# Mutating a minibinder against a GrpB family protein

The target is a GrpB family protein from Actinomycetes, or possibly one domain of it.

Target sequence: MPFPDELGQVVVVEYRPEWPTEFEQLAGRLRQSLAGLAVAVDHVGSTSVPGLPAKDCVDVQVRMDSIDEVRDIPLLAAIGFRCRPEPWNRMEVSAGHHCRKLVFAPPIGARRCNVHLRESTGPNARFALLFRDYLRADETARRSWGAFKQRLALSVPDLSDYGQIKAPATEVLMEGAERWAAATGWQPRDV

The starting minibinder, 65 residues long: GKEEIKELFKKMFRTGDEDLYEEFIELVKEYLKENKGSEFESEEDFYEQFFELADEIDLPIYIFN

The two are predicted to dock like this:
């Protein structure tokens, strides 16, 4: 559920070269706050793929050895990040497994982002890296996915309806990503 | 019922209202207890049953994935 300051219609924009720099600024703050608890801080989602149209919202994944909401929520709250309380922001399904996670919204007025804390060995963390690396590598998949999202946003500007349609389409895309991973020997990278 | 859950979901998403979120969660828990005989042994157990209901009634929960 969006916080009130995050409300709005879905807009998919052309790739912005500033997104990697904005990610690095966010990542620096997150590494400082989480220190050795973070195994890695990854740029993920569509803004991590050069040339891919995306919502202007930077997705960040922090890979953790373990998630502990009593420890982790206050650490990010100290730098103004707001934990999302909903069941779908505390768990997700990946590769047939229920995976624990935490999701944080930025401080009010800060750069729009979603910060995902995921276990480093979890299939959900792997899925995010595979999505990024596949779309970085495959121009046809990248171009087609971008065109799909642009048309979807124009046709369905409501955020909840947009997400409901995009979710199963992402699963279809990711079958191709898994075949690519098998064919190329792709593995998620450590830090 | 199901329609009441769906209407409250839409209302809370459009407003970002935390009080509506708390009302929504209570409504879902009541529905699961009354209609599925549910008991929740843990938060994780509730989440799993919530995901099953959300899929059954087509709640658009995947906005930030």
């Amino acid at each position: 559920m969006p916080f009130p300051d995050e409300l709005g219609q879905v807009v998919v924009v052309e790739y912005r070269p500033e997104w990697p720099t904005e990610f690095e600024q966010l990542a620096g703050r997150l590494r400082q706050s989480l220190a050795g608890l973070a195994v890695a801080v990854d740029h993920v989602g569509s803004t991590s793929v050069p040339g891919l149209p995306a919502k202007d919202c930077v997705d960040v994944q922090v890979r953790m050895d373990s998630i502990d909401e009593v420890r982790d929520i206050p650490l990010l709250a100290a730098i103004g990040f707001r934990c999302r309380p909903e069941p779908w922001n505390r768990m997700e399904v990946s590769a047939g497994h229920h995976c624990r996670k935490l999701v944080f919204a930025p401080p009010i007025g800060a750069r729009r982002c979603n910060v995902h804390l995921r276990e480093s060995t979890g299939p959900n963390a792997r899925f995010a890296l595979l999505f990024r690396d596949y779309l970085r590598a495959d121009e046809t998949a990248r171009r087609s996915w971008g065109a799909f999202k642009q048309r979807l946003a124009l046709s369905v500007p409501d955020l909840s309806d947009y997400g409901q349609i995009k979710a199963p389409a992402t699963e279809v895309l990711m079958e191709g990503a898994e075949r690519w991973a098998a064919a190329t020997g792709w593995q998620p990278r450590d830090v | 019922g199901k329609e009441e859950i769906k209407e409250l979901f839409k209302k809370m998403f459009r407003t970002g209202d935390e009080d509506l979120y708390e009302e929504f969660i209570e409504l879902v828990k009541e529905y699961l207890k009354e209609n599925k005989g549910s008991e929740f042994e843990s938060e994780e157990d509730f989440y799993e049953q919530f995901f099953e209901l959300a899929d059954e009634i087509d709640l658009p929960i995947y906005i930030f994935n």

The site centres on target P87, W88 and M91, a largely nonpolar patch met by the binder's helices, which also reach target M1 and P2. The binder's C-terminal tail lies along a target helix bearing L159, S160, Q164 and A167, and extends toward target N114 on a strand.

Nothing here is measured in a lab: the structures are predicted, and each effect is judged by how a model rates the interface. Each mutant is built on and compared with the current lead, initially the starting design.

## 1. What does I63F do in the tail?

Prediction: Binding is essentially unchanged in the model. Binder I63 rests against target L159, and phenylalanine also reaches target W88. The added contact brings no clear benefit, so I63 stays.

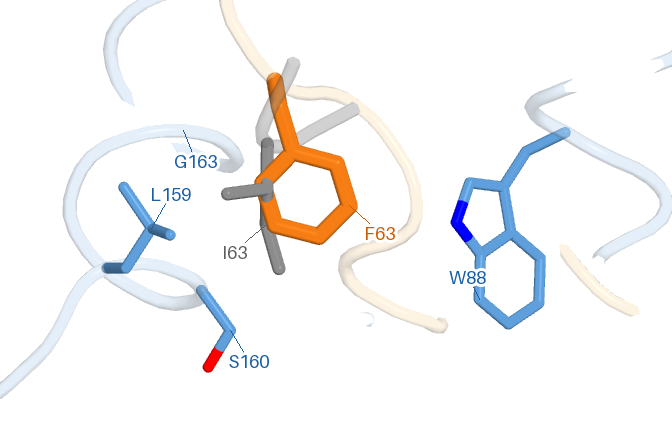
I63F near target W88 and L159, with the old side chain gray, the new one orange and target residues blue. Here and below, any dashes link polar atoms that lie close in one sampled model; some don't hold up in repeat predictions, and the text doesn't count them.

## 2. How does F46I fare in helix 3?

Prediction: The mutant scores below the current lead. Binder F46 only grazes target P87, and isoleucine has no lasting target contact. The ring may support the binder's own packing, and it is retained.

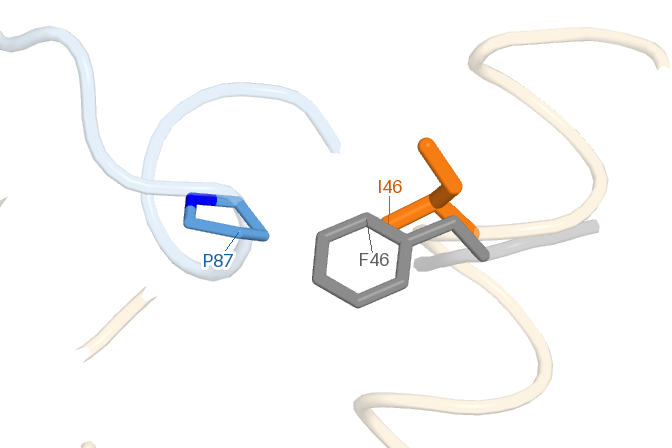
F46I beside target P87.

## 3. What follows from D58G with F64R?

Prediction: The pair performs about like the current lead. Glycine gives up binder D58's hydrogen bond to target Q164, arginine loses binder F64's packing against target N114, and binder F24 leaves target W88. These contacts appear dispensable here, but neither mutation is kept.

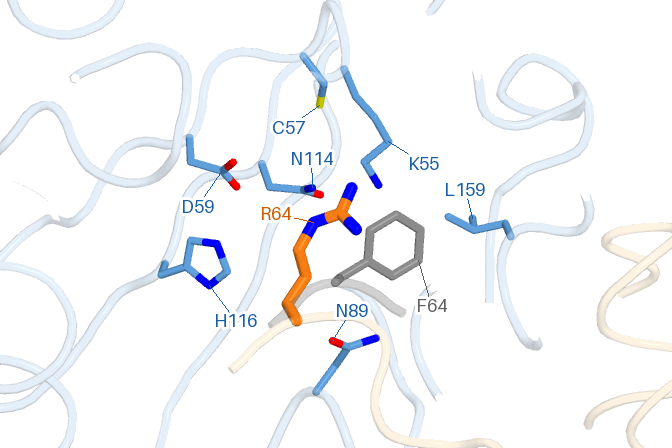
F64R with target D59, N114 and H116.

## 4. What about the loop mutations D17Y and N65D?

Prediction: Predicted binding is reduced. Binder residue 17 brushes target M1 before and after, while residue 65 moves from the edge of target K166 to the edges of target D59, H116 and R118. Such faint contacts do not explain the loss. Both mutations are dropped.

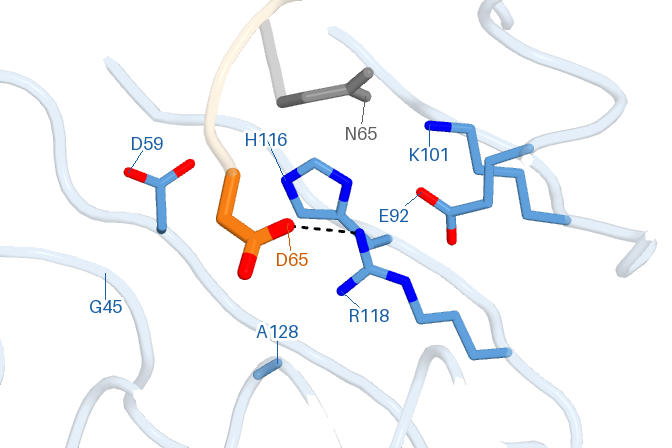
N65D with target D59, H116 and R118.

## 5. How does F13M act in helix 1?

Prediction: This mutant is predicted to bind more tightly and becomes the current lead. Binder F13 contacts target M1, P2 and W88, whereas methionine keeps only M1 and P2. A flexible nonpolar chain may fit the target's N-terminus more comfortably than a rigid ring.

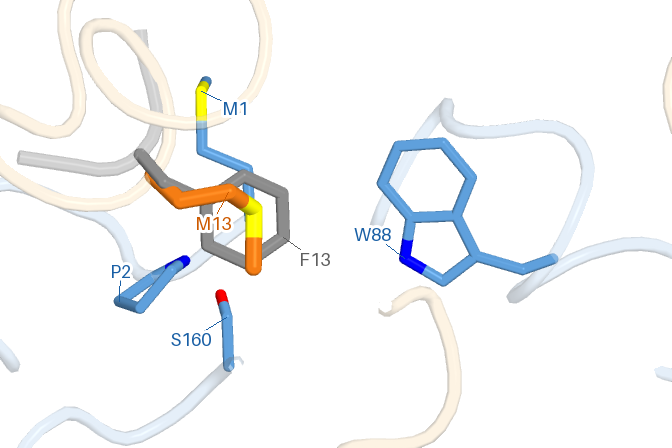
F13M with target M1, P2 and W88.

## 6. What happens with F51T and F64R?

Prediction: Computed binding holds level, and neither is adopted. At binder position 51, the small, polar threonine loses target P87 and W88, keeps M91 and hydrogen-bonds to H98. Binder residue 64 stays peripheral. Binder K10 gains a salt bridge to target D161 as binder Y21 loses target P85, so gains may offset losses.

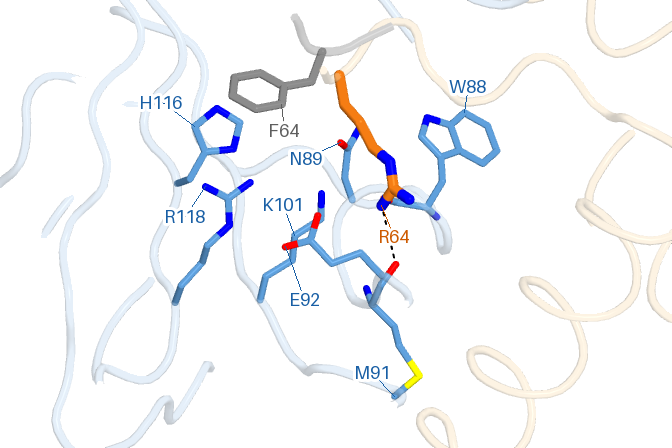
F64R with target E92, H116 and R118.

## 7. What is the effect of Y62N?

Prediction: It underperforms in silico, so Y62 stays. The binder's tyrosine lies against target A167, which the shorter asparagine scarcely reaches. Losing cover over that nonpolar side chain may be the cost, at least with the tail in this arrangement.

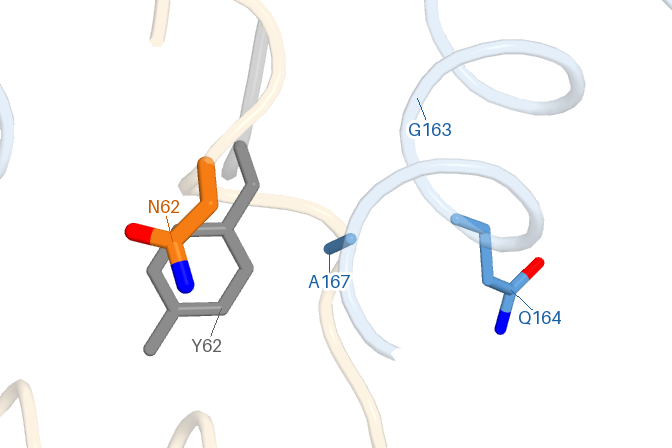
Y62N with target G163, Q164 and A167.

## 8. How does F64W compare?

Prediction: It roughly ties with the current lead and is set aside. Binder F64 skims target D59 and H116. Tryptophan settles against target P2, R84 and N114, with a backbone hydrogen bond to N114, yet this fuller interface earns no clear advantage.

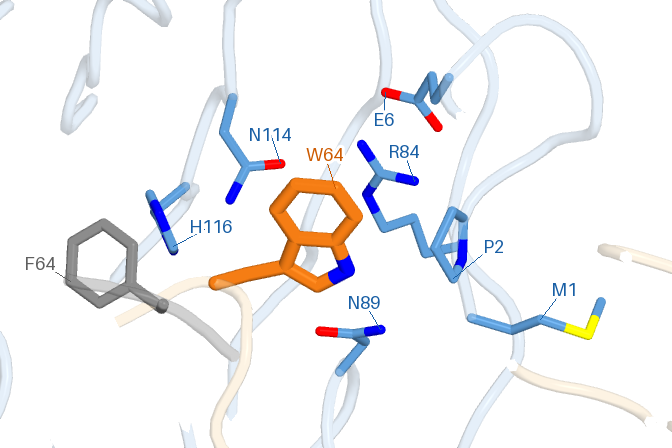
F64W with target P2, R84 and N114.

## 9. What do Y47K and F51M do in helix 3?

Prediction: Predicted binding is unchanged, and neither is kept. At binder position 47, lysine retains target P87 and M91 but loses R90. At position 51, methionine retains target W88 and M91 but loses P87. Their long chains may replace much of the rings' nonpolar surface.

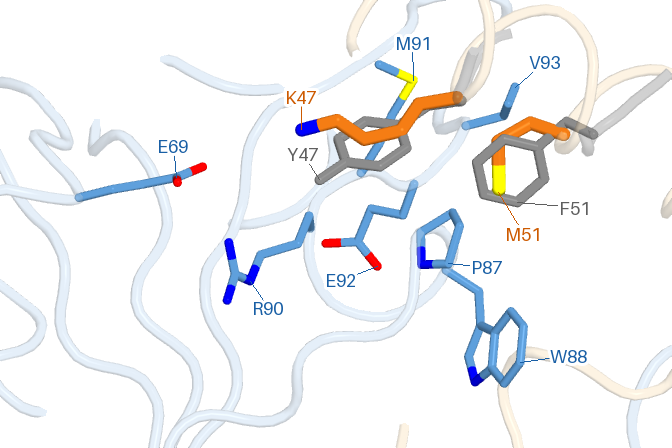
Y47K and F51M with target P87, W88, R90 and M91.

## 10. Where does F50S with F64Y land?

Prediction: Below the current lead, so both are discarded. Serine at binder position 50 keeps target P87 but loses target W88, as does binder M12. The new tyrosine hydrogen-bonds to target M1, R84 and H116. Uncovering W88 may outweigh those gains, though neither mutation is tested alone.

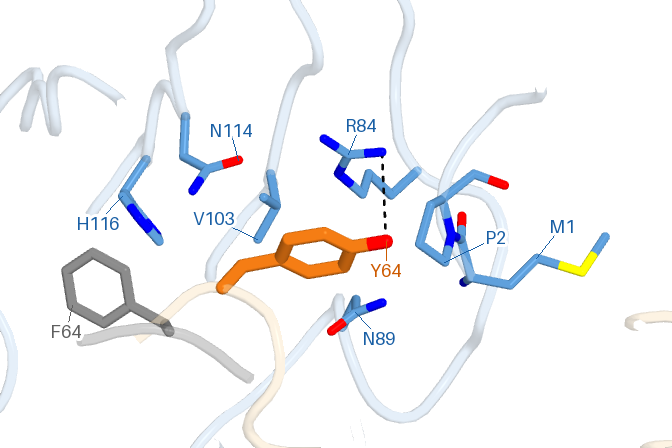
F64Y with target M1, R84, N114 and H116.

## 11. What comes of M12I with D58I?

Prediction: Predicted binding is greatly reduced, and the pair is rejected. Binder I12 keeps target M1 but misses W88, while binder I58 cannot make the aspartate's hydrogen bond to target Q164. The binder also shifts on the target, and its Y21 loses target P85. Either mutation could be responsible.

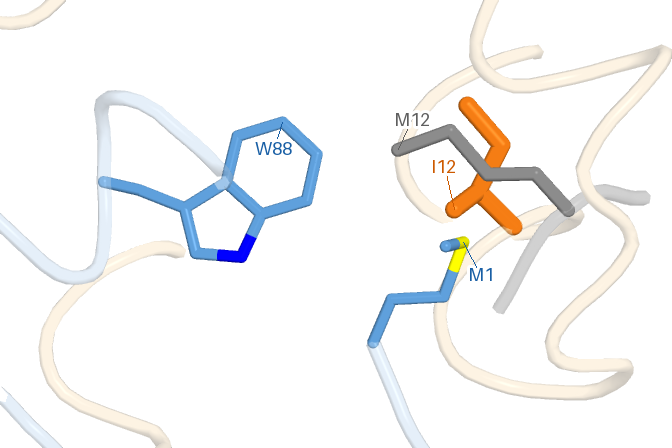
M12I beside target M1 and W88.

## 12. How do E18Q and F64R perform together?

Prediction: They outperform the current lead in silico, and both are carried forward. In helix 2, binder E18 hardly meets target M1, whereas neutral glutamine rests against target F3. Binder R64 finds no stable partner in place of the ring's faint contacts. The F3 contact is a plausible cause, but E18Q is not tested alone.

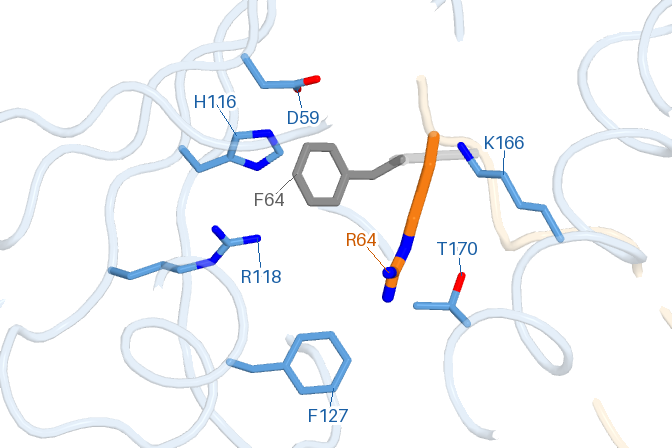
F64R with target D59, H116 and R118.

## 13. What results from M12F with P60A?

Prediction: The mutant scores far below the current lead and is dropped. Binder F12 still meets target M1 and W88, while binder A60 keeps target Q164 but loses S160. Binder M13, Y21 and F51 also shed contacts. The bulky ring may disturb its neighbours, or removing proline may loosen the tail.

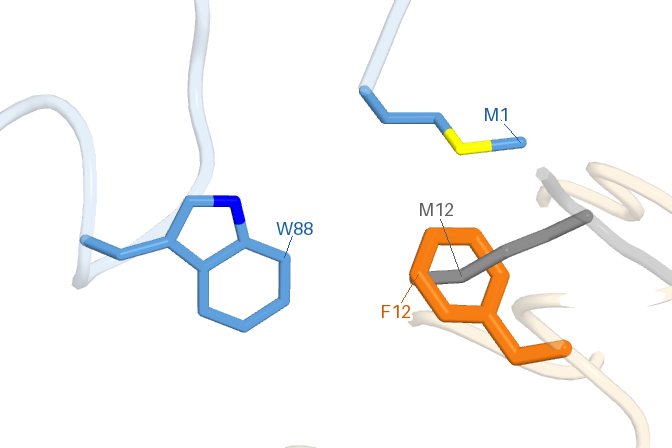
M12F beside target M1 and W88.

## 14. What if M12I is paired with I63W?

Prediction: This pair is predicted to bind much more weakly, and neither is kept. Binder I12 again loses target W88, and binder E48 loses its hydrogen bond to target H98. Tryptophan extends position 63's reach from target L159 to M1, P2 and S160. The recurring losses cast suspicion on replacing M12, without isolating it.

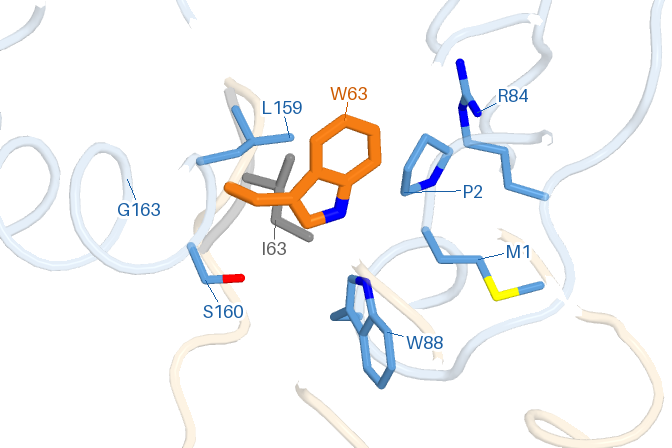
I63W with target M1, P2, L159 and S160.

## 15. What does Y62N do alongside N65I?

Prediction: Predicted binding is improved, making this the current lead. Binder I65 trades a hydrogen bond to target D59 for packing against target P2, E6 and R84, plus backbone hydrogen bonds to K55 and N114. Binder N62 keeps target A167 and a backbone bond to Q164, adding contact with G163 and a side-chain bond to Q164.

Y62N alone underperforms on an earlier lead, so I65, or the intervening mutations, may seat the tail where asparagine becomes useful.

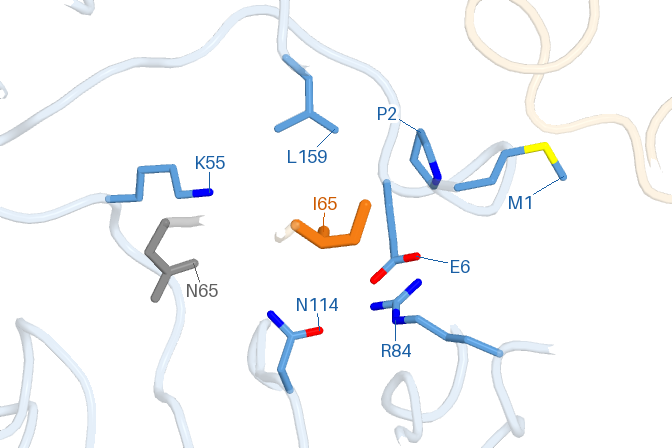
N65I near target P2, E6, K55, R84 and N114, with the old binder laid onto the new pose.

## 16. How about E48R with I63F?

Prediction: Modelled binding stays about the same, and neither is adopted. Binder residue 48 hydrogen-bonds to target H98 with either charge. Binder F63 keeps target W88 and L159 and adds S160, while binder E44 loses its salt bridge to target R100. These changes may balance out.

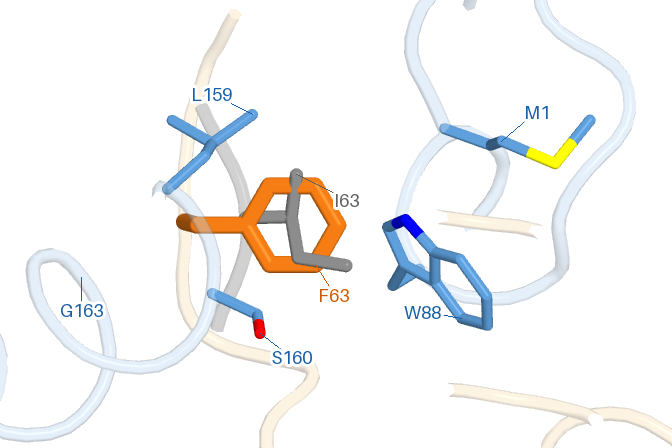
I63F with target W88, L159 and S160.

## 17. What do F51M and P60Y do together?

Prediction: They underperform by a wide margin in silico and are discarded. The binder shifts, and its M51 loses the ring's contacts with target P87, W88 and M91. Binder Y60 leaves target S160 for A167 and P168, with a backbone hydrogen bond to Q164. F51M is tolerated in mutant 9, so losing proline is the likelier cause.

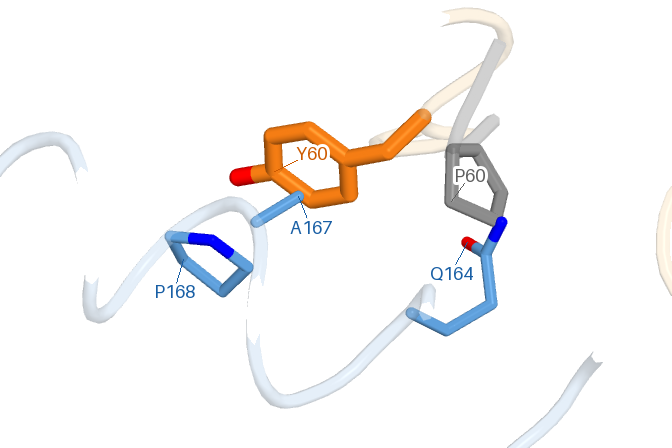
P60Y near target Q164, A167 and P168, with the old binder laid onto the new pose.

## What this target wants from a binder

The best design is mutant 15, carrying F13M, E18Q, Y62N, F64R and N65I. It scores far above the start, with a confidently predicted interface.

Final sequence: GKEEIKELFKKMMRTGDQDLYEEFIELVKEYLKENKGSEFESEEDFYEQFFELADEIDLPINIRI

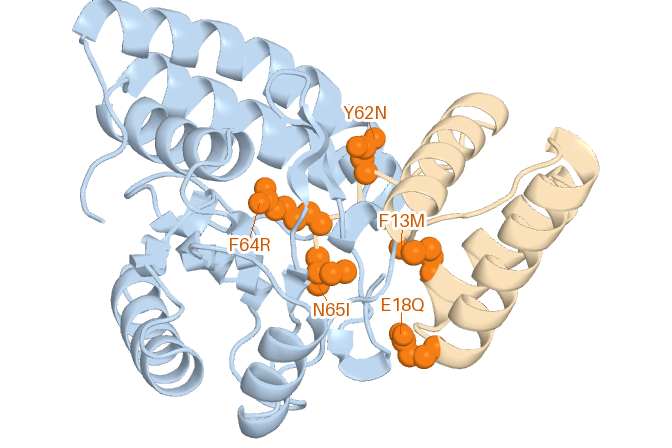
The final complex, with the target pale blue, the binder pale orange and side chains that differ from the start as orange spheres.

The predictions favor nonpolar cover over target P87, W88 and M91, supplied by binder F9, I25, Y47, F50, F51, I61 and I63. At the target's N-terminus, they favor flexible methionines at binder positions 12 and 13, and possibly neutral Q18. Polar contacts border this core: binder Y21 with the backbone of target P85, binder E44 with target R100, and binder E48 with target H98.

In the tail, the favored design keeps P60 and combines polar N62, facing target Q164, with nonpolar I65, facing target P2 and R84. In that setting, binder R64 forms a salt bridge with target D59.

The predictions argue against F46I and against Y62N on its own. Paired mutations also warn against shrinking binder F50 and, most strongly, against replacing M12 or P60. Larger aromatic side chains at binder positions 63 and 64 add contacts but bring no predicted gain in binding.